Researcher: The target is plastocyanin from Halobacteriales, possibly a single domain of it: MERRRFIATVGSGVAAGIAGCLDVGGDPTGENEVGMTISKFRPKEIRVEPGTTVTFINTSSHTHTVTAFENATPDSVGFWSSGDFDSQSEAVSAWQNSGGGGLSPNDEFTFTFEEAATYPYFCIPHYRPEAGTGMEGRVVVEF

The starting nanobody, numbered sequentially rather than by an antibody scheme, is: EVQLVESGGGVVQPGGSLRLSCVASRINISFAVMAWYRQTPGNQRDWLATIDVDDNTYYADSVKGRFTVSRDNAKNTVYLQMNSLRPEDTALYYCRDFLFDYWGQGTLVTVSS

In silico complex, binder last:
């Protein structure tokens, strides 16, 4: 399995396919990377230092989003999401109207975490908290 | 504004079946995570079933094997097929657009002999 260590902007994937295991425990594709399987972020938790750029890679055949939980995001950082919406309600609305913020297979989304904190996020089309299996993850930013 | 209208409730004998419908307007359910809940007097709403954007379905233990959630995106409608009904299934049944917290008005199901 080959890996590529470079950062791509939203809407661009690497030329070579990256075949992540759908239920692999541990590191999914590389350093500071989070894979999106059919129904999960892998790893569910990634730990990085302030100033790290994290790459979220859709390694599945399904469309996903990366959407911050706004109420758990530090005010100084502000809301963050694939599709670059201004709020959680705008991101959810854009998705439900037309699939806005969607990451197609092999698409990538990047975000640079400048402030030490825990940043929980979810996938809009697969968020199912009462079922106990919702597609959620977090980035822990610490020194 | 988004509207969800439940229907198909009624009176049925124990062991019977009903199919509930939830017709949505001004929202495209093909992009929505939709859920069914029920409420008995004096209690909070209980989650029953969820269907996500990819048609994966999830059920509360109390209804697994008896209830089935499905949808018809062309009719913008979510269904709850309820089989092997029991008196404890008597409740007001609601559908919900989970992420926008939209609820319908409910449809009453009464299971009695």
């Amino acid at each position: 399995m080959e890996r590529r260590r470079f950062i791509a902007t939203v809407g661009s994937g690497v030329a070579a396919g990256i075949a992540g295991c759908l239920d692999v425990g541990g590191d999914p594709t590389g350093e500071n990377e989070v894979g999106m399987t059919i129904s999960k972020f892998r790893p569910k938790e990634i730990r990085v230092e302030p100033g790290t750029t994290v790459t979220f890679i859709n390694t599945s055949s399904h469309t996903h989003t990366v959407t911050a939980f706004e109420n758990a995001t530090p005010d100084s950082v502000g809301f963050w999401s694939s599709g670059d919406f201004d709020s959680q309600s705008e991101a959810v609305s854009a998705w439900q109207n037309s699939g806005g913020g969607g990451l197609s297979p092999n698409d990538e989304f990047t975000f640079t975490f400048e402030e030490a904190a825990t940043y929980p996020y979810f996938c809009i089309p697969h968020y199912r908290p009462e079922a106990g299996t919702g597609m959620e993850g977090r980035v822990v930013v610490e020194f | 504004e988004v509207q969800l209208v439940e229907s198909g409730g009624g009176v049925v004998q124990p062991g019977g079946s009903l199919r509930l419908s939830c017709v949505a307007s001004r929202i495209n359910i093909s992009f929505a995570v939709m859920a069914w809940y029920r409420q008995t007097p004096g209690n909070q709403r209980d989650w029953l079933a969820t269907i996500d954007v990819d048609d994966n379905t999830y059920y509360a233990d109390s209804v697994k094997g008896r209830f089935t959630v499905s949808r018809d995106n062309a009719k913008n409608t979510v269904y709850l097929q309820m089989n092997s009904l029991r008196p404890e299934d008597t409740a007001l049944y609601y559908c919900r657009d989970f992420l926008f917290d939209y609820w319908g008005q409910g449809t009453l199901v009464t299971v009695s002999s």

All structures and binding outcomes here are computed predictions, not assay results.

What's the verdict on Tyr58→Leu with Leu99→Met? The binder's Tyr58, in CDR2, hydrogen-bonds to target Arg128 and lies against it and Ala131. Leu99, in CDR3, contacts target Val92, Ile124 and Tyr127.

Modeller: Unfavourable, with weaker predicted binding. No reliable pose emerges, and either mutation could be responsible. The starting design remains the baseline.

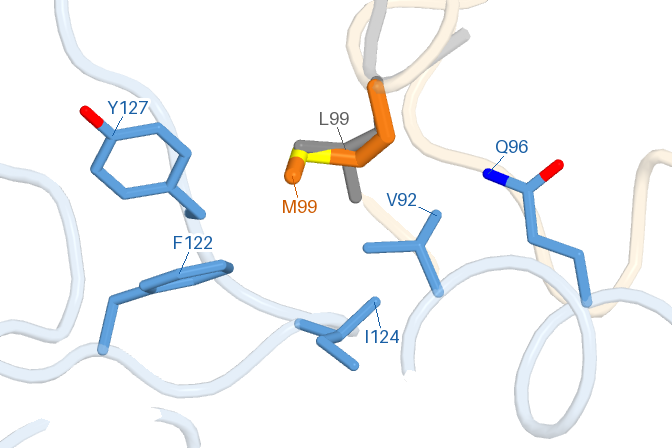
Leu99→Met near target Val92, Ile124 and Tyr127, with the old side chain gray, the new one orange and target residues blue. These views use one predicted model apiece and draw its polar contacts as dashes; the discussion ignores those that don't recur across predictions.

Researcher: How does Ala32→Leu with Phe98→His compare with the baseline? Ala32, in CDR1, grazes target Gln96, while Phe98, in CDR3, rests on target Tyr127, Pro129 and Glu130.

Modeller: It probably outperforms it, and becomes the baseline. Leu32 packs against Gln96, and His98 keeps the old ring's contacts while adding a hydrogen bond to Glu130. Either could explain the gain, which comes despite lost packing elsewhere, including Leu99's on target Ile124.

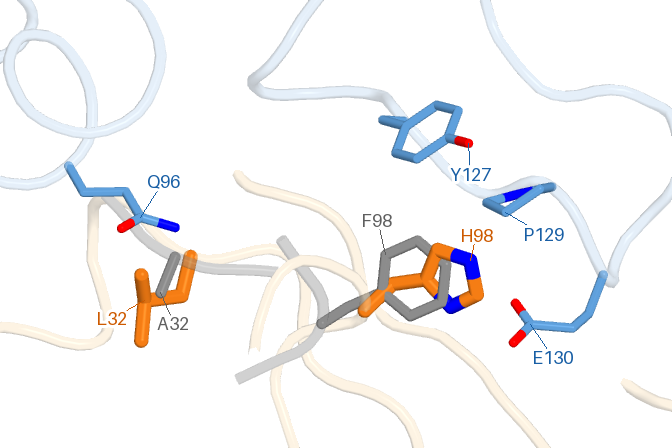
Phe98→His and Ala32→Leu with target Gln96, Tyr127, Pro129 and Glu130.

Researcher: Would Leu32→Met with Tyr58→Phe disrupt binding? Leu32 touches target Gln96, and Tyr58 still hydrogen-bonds to target Arg128.

Modeller: No, predicted binding looks about the same, and the baseline stays. Met32 still reaches Gln96, and Phe58 packs on Arg128 and Ala131 without the hydrogen bond. That bond may be worth little, though a new contact between Leu99 and target Phe122 could mask its loss.

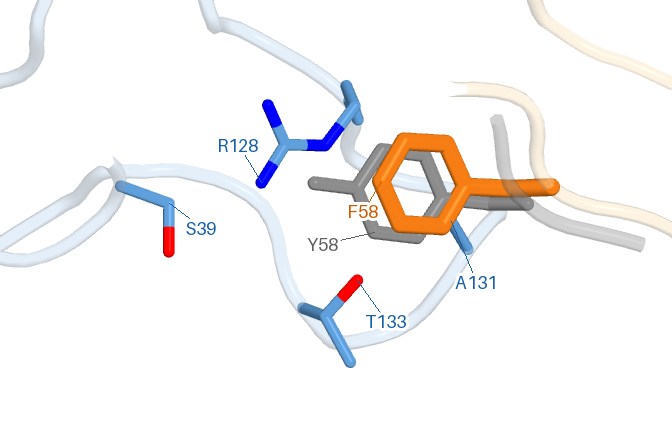
Tyr58→Phe beside target Arg128, Ala131 and Thr133.

Researcher: Is the effect of Asp52→Ser with Asp97→Leu positive, negative or null? Asp52, in CDR2, now sits against target His126, and Asp97, in CDR3, only brushes target Gln96.

Modeller: Strongly negative in the prediction, with no dependable pose. Both mutations remove a negative charge, but their effects can't be separated.

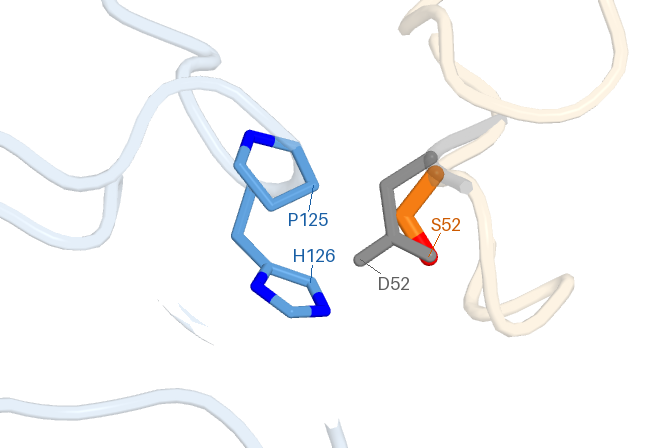
Asp52→Ser, overlaid on the baseline pose, near target Pro125 and His126.

Researcher: What's the verdict on Asn28→Thr with His98→Tyr? Asn28, in CDR1, has no lasting target contact. His98 hydrogen-bonds to target Glu130, between Tyr127 and Pro129 contacts.

Modeller: Unfavourable, with far weaker predicted binding and no trustworthy pose. Position 98 is the likelier cause because it lies in the interface, but this pair can't establish that.

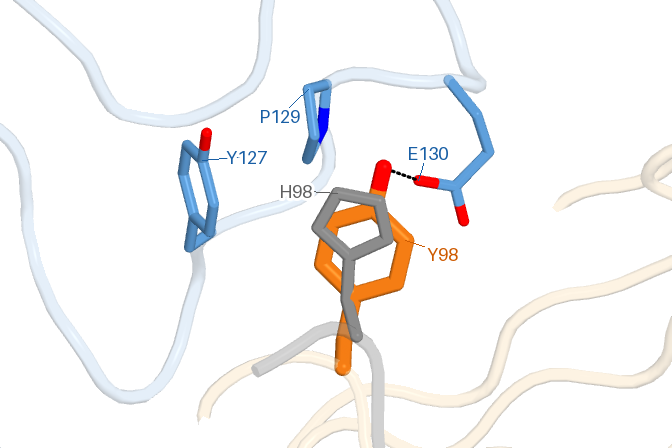
His98→Tyr near target Tyr127, Pro129 and Glu130.

Researcher: Evaluate Asp97→Tyr alone, given that Asp97 only skims target Gln96.

Modeller: It probably falls far below the baseline, and the binder can't be placed with confidence. So slight a contact doesn't explain that. Perhaps aspartate supports the shape of CDR3, or larger, greasier side chains fit badly here, which would also agree with the leucine variant.

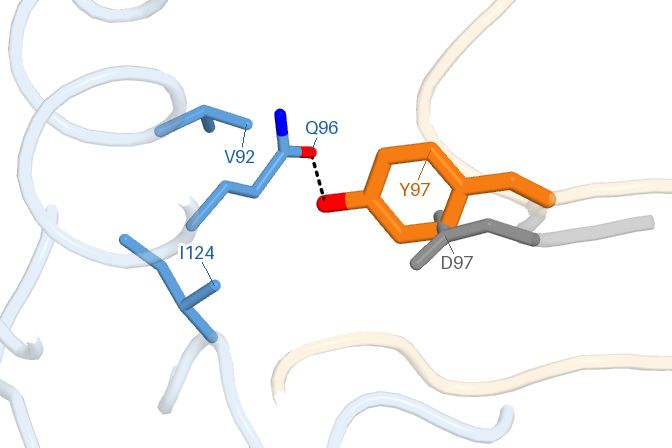
Asp97→Tyr near target Val92, Gln96 and Ile124.

Researcher: Would Asp54→Glu disrupt binding? Asp54, in CDR2, hydrogen-bonds to target His62 and His126.

Modeller: Yes, predicted binding weakens. Glu54 touches both histidines but hydrogen-bonds only to His126. The charge is unchanged, so the extra methylene probably carries the carboxylate past the spot where it can bridge them.

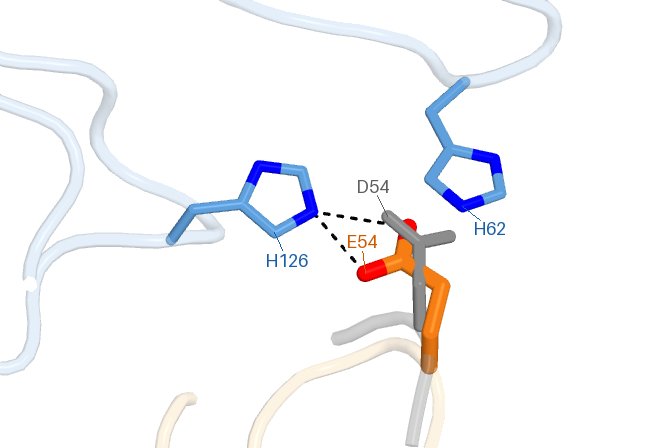
Asp54→Glu with target His62 and His126.

Researcher: Is Val53→Phe positive, negative or null for affinity? Val53, in CDR2, packs against target Pro125 and shares a backbone-to-backbone hydrogen bond with it.

Modeller: Positive, as modelled, so Phe53 joins the baseline. It preserves both interactions with Pro125 and also reaches target Trp95. The larger ring probably buries nonpolar surface that valine is too short to cover.

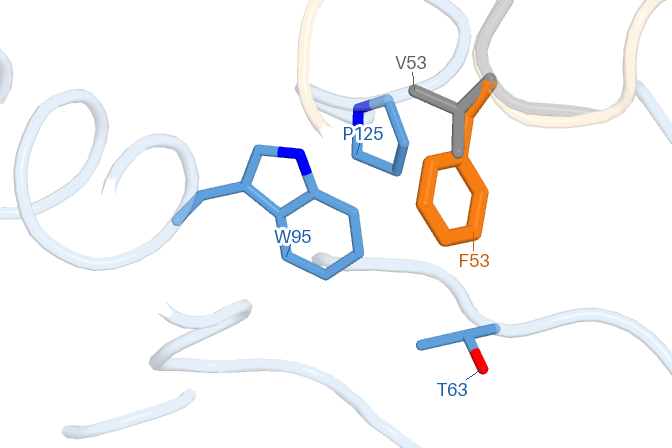
Val53→Phe with target Thr63, Trp95 and Pro125.

Researcher: What's the verdict on Asp52→Pro with Tyr58→Phe? Asp52 touches target His126, and Tyr58 contacts target Arg128 and Ala131.

Modeller: Unfavourable, with much weaker predicted binding and no settled pose. Phe58 was tolerated in an earlier pair, so suspicion falls on proline, which removes a charge and restricts the CDR2 backbone.

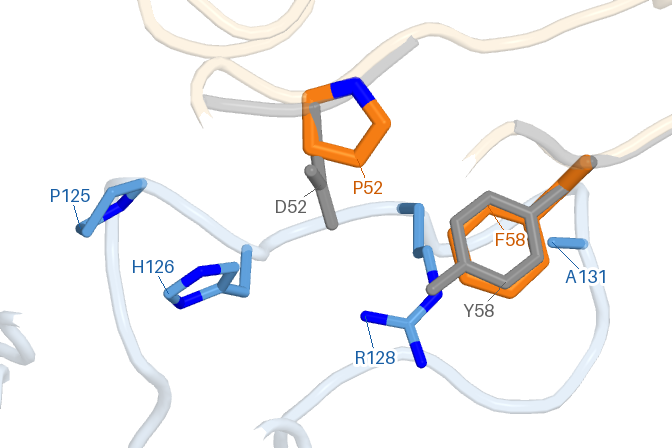
Tyr58→Phe and Asp52→Pro, overlaid on the baseline pose, near target Pro125, His126, Arg128 and Ala131.

Researcher: How does Phe31→Ser compare with the baseline? Phe31, in CDR1, lies across target Trp95, Gln96, Ser98 and Gly99, with a backbone hydrogen bond to Trp95.

Modeller: It probably underperforms by a wide margin, and yields no reliable pose. Serine could still offer the backbone bond, so the likely loss is the ring's broad packing over the end of that target helix.

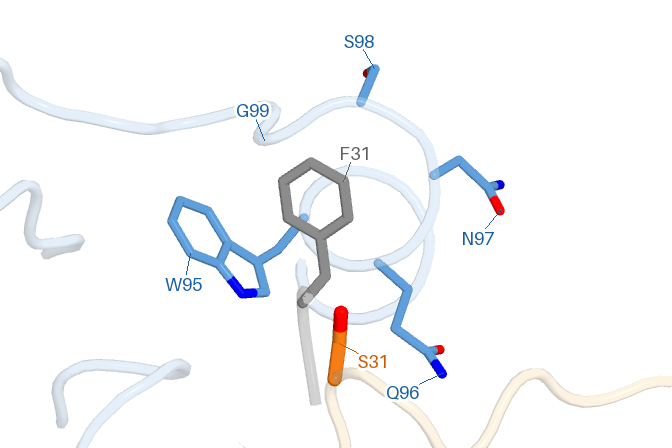
Phe31→Ser near target Trp95, Gln96, Ser98 and Gly99.

Researcher: Would Asp54→Ser, at the residue bridging target His62 and His126, disrupt binding?

Modeller: Yes, severely in the prediction, leaving no credible pose. Serine's short, neutral hydroxyl probably can't replace a carboxylate that engages both histidines. Keeping the charge with glutamate cost less.

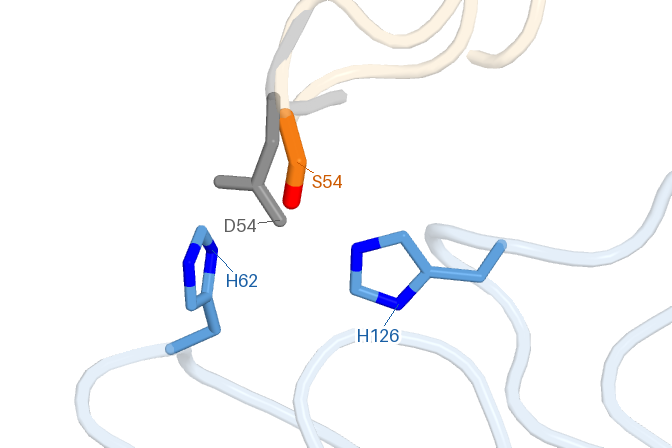
Asp54→Ser, overlaid on the baseline pose, near target His62 and His126.

Researcher: Is Asp52→Ile positive, negative or null? Asp52 rests against target His126.

Modeller: Strongly negative as computed, and the pose is uncertain. This time the loss belongs to position 52 alone. Asp52 forms a salt bridge with target Arg128 in the starting design, so a branched hydrocarbon may be a poor match for these charged surroundings.

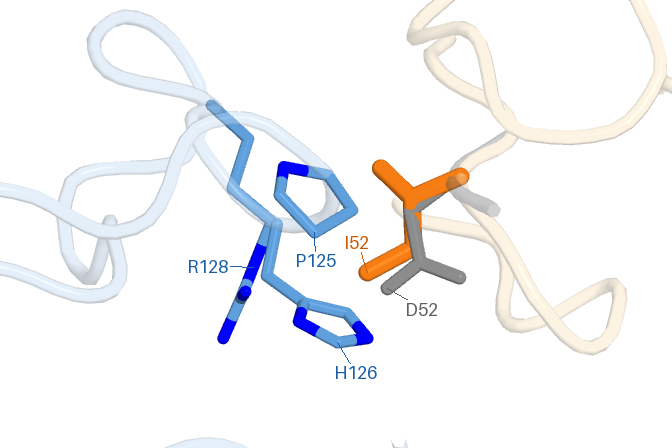
Asp52→Ile, overlaid on the baseline pose, near target Pro125, His126 and Arg128.

Researcher: What's the verdict on His98→Tyr by itself? His98 packs on target Tyr127, Pro129 and Glu130, and hydrogen-bonds to the glutamate.

Modeller: Unfavourable, with far weaker predicted binding. Yet Tyr98 keeps those interactions and adds target Arg128. Some packing returns elsewhere, while Tyr58 loses target Ala131. The contacts don't account for the drop, but this mutation could suffice to explain the earlier result with Asn28→Thr.

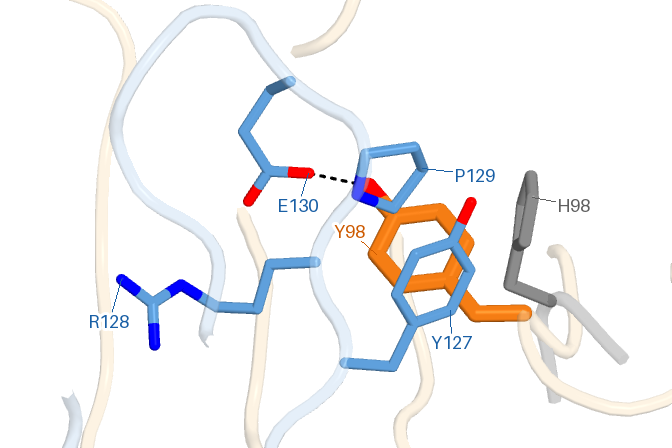
His98→Tyr with target Tyr127, Arg128, Pro129 and Glu130.

Researcher: Evaluate His98→Trp, at that same site against target Tyr127, Pro129 and Glu130.

Modeller: It probably trails the baseline by a long way, and no convincing pose appears. Tryptophan and tyrosine can both donate a hydrogen bond, so that ability isn't enough. Histidine's compact ring may simply fit better.

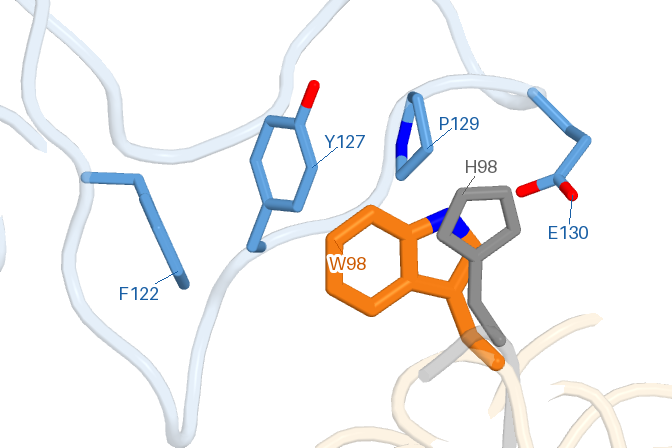
His98→Trp near target Phe122, Tyr127, Pro129 and Glu130.

Researcher: Would Asp54→His disrupt binding? It replaces the carboxylate bonded to target His62 and His126.

Modeller: Yes, predicted binding falls sharply, with no firm pose. Histidine is bulkier and lacks the negative charge. Together with glutamate and serine, this suggests the site needs both aspartate's charge and its length.

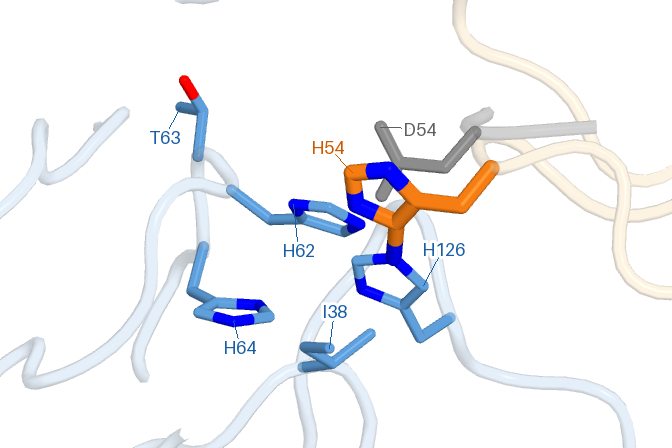
Asp54→His near target His62, His64 and His126.

Researcher: Is Asp52→Trp, again next to target His126, positive, negative or null?

Modeller: Strongly negative in the model, without a reliable pose. The indole may crowd the target loop, but size can't be the whole story if serine is also unwelcome. What every replacement here shares is loss of the carboxylate.

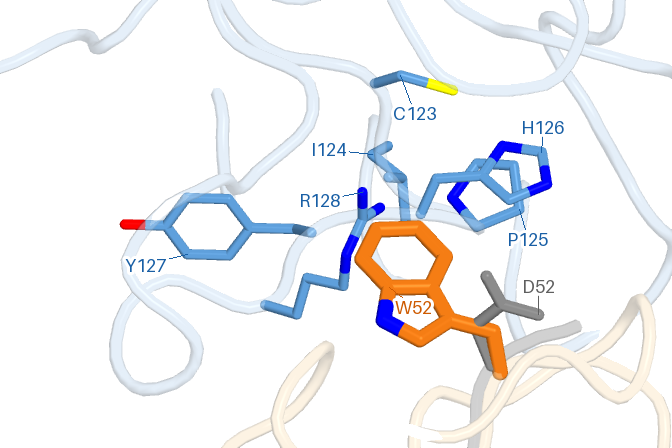
Asp52→Trp, overlaid on the baseline pose, near target Pro125, His126, Tyr127 and Arg128.

Researcher: What's the verdict on Tyr58→Asp? Tyr58 hydrogen-bonds to target Arg128 and packs against it and Ala131.

Modeller: Favourable: predicted binding improves, and Asp58 is kept. It forms a salt bridge with Arg128, still touches Ala131 and hydrogen-bonds to target Thr133. Asp52 also packs on Arg128 now, and Asp54 on His126, although framework residues Tyr37 and Trp47 lose some packing. Charge pairing probably offers more here than an aromatic ring, an advantage neither leucine nor phenylalanine could supply.

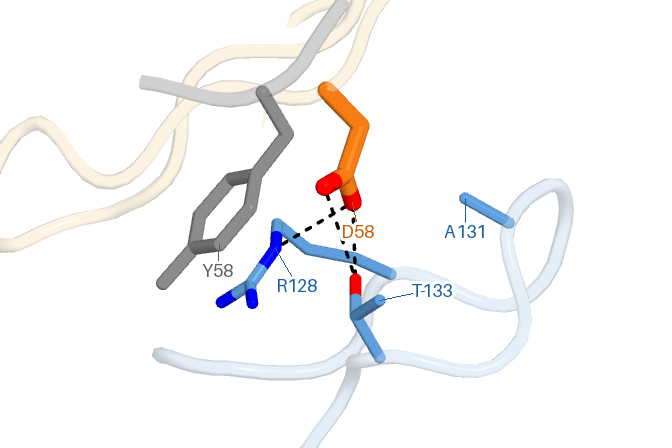
Tyr58→Asp with target Arg128, Ala131 and Thr133.

Researcher: Which design is best overall?

Modeller: The one carrying Ala32→Leu, Val53→Phe, Tyr58→Asp and Phe98→His. It has a confidently modelled interface and is predicted to bind far better than the start: EVQLVESGGGVVQPGGSLRLSCVASRINISFLVMAWYRQTPGNQRDWLATIDFDDNTDYADSVKGRFTVSRDNAKNTVYLQMNSLRPEDTALYYCRDHLFDYWGQGTLVTVSS

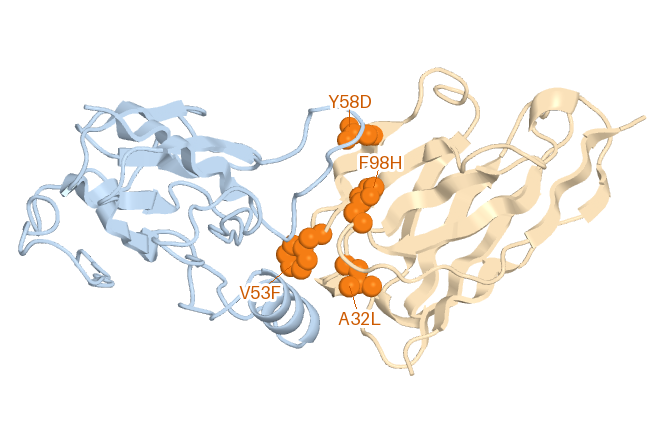
The final complex, with the target pale blue, the binder pale orange and the mutated side chains as orange spheres.

Researcher: What does this target want from a binder?

Modeller: The predictions favour short acidic side chains facing its histidines and arginine. Binder Asp54 bridges target His62 and His126, while Asp52 and Asp58 both form salt bridges with target Arg128.

They also favour aromatic packing around target Trp95, from binder Phe31 and Phe53, with the latter also holding Pro125. Target Glu130 seems suited to the compact binder His98, alongside a hydrogen bond from framework Tyr37. Binder Leu32 and Asp97 meet target Gln96, and Leu99 and Phe100 cover target Val92, though the individual worth of those leucines and Phe100 isn't isolated.

The predictions argue against removing the charge at binder positions 52 and 54, lengthening Asp54, shrinking Phe31 to serine, and placing tyrosine at 97 or tyrosine or tryptophan at 98, even where a larger ring adds contacts.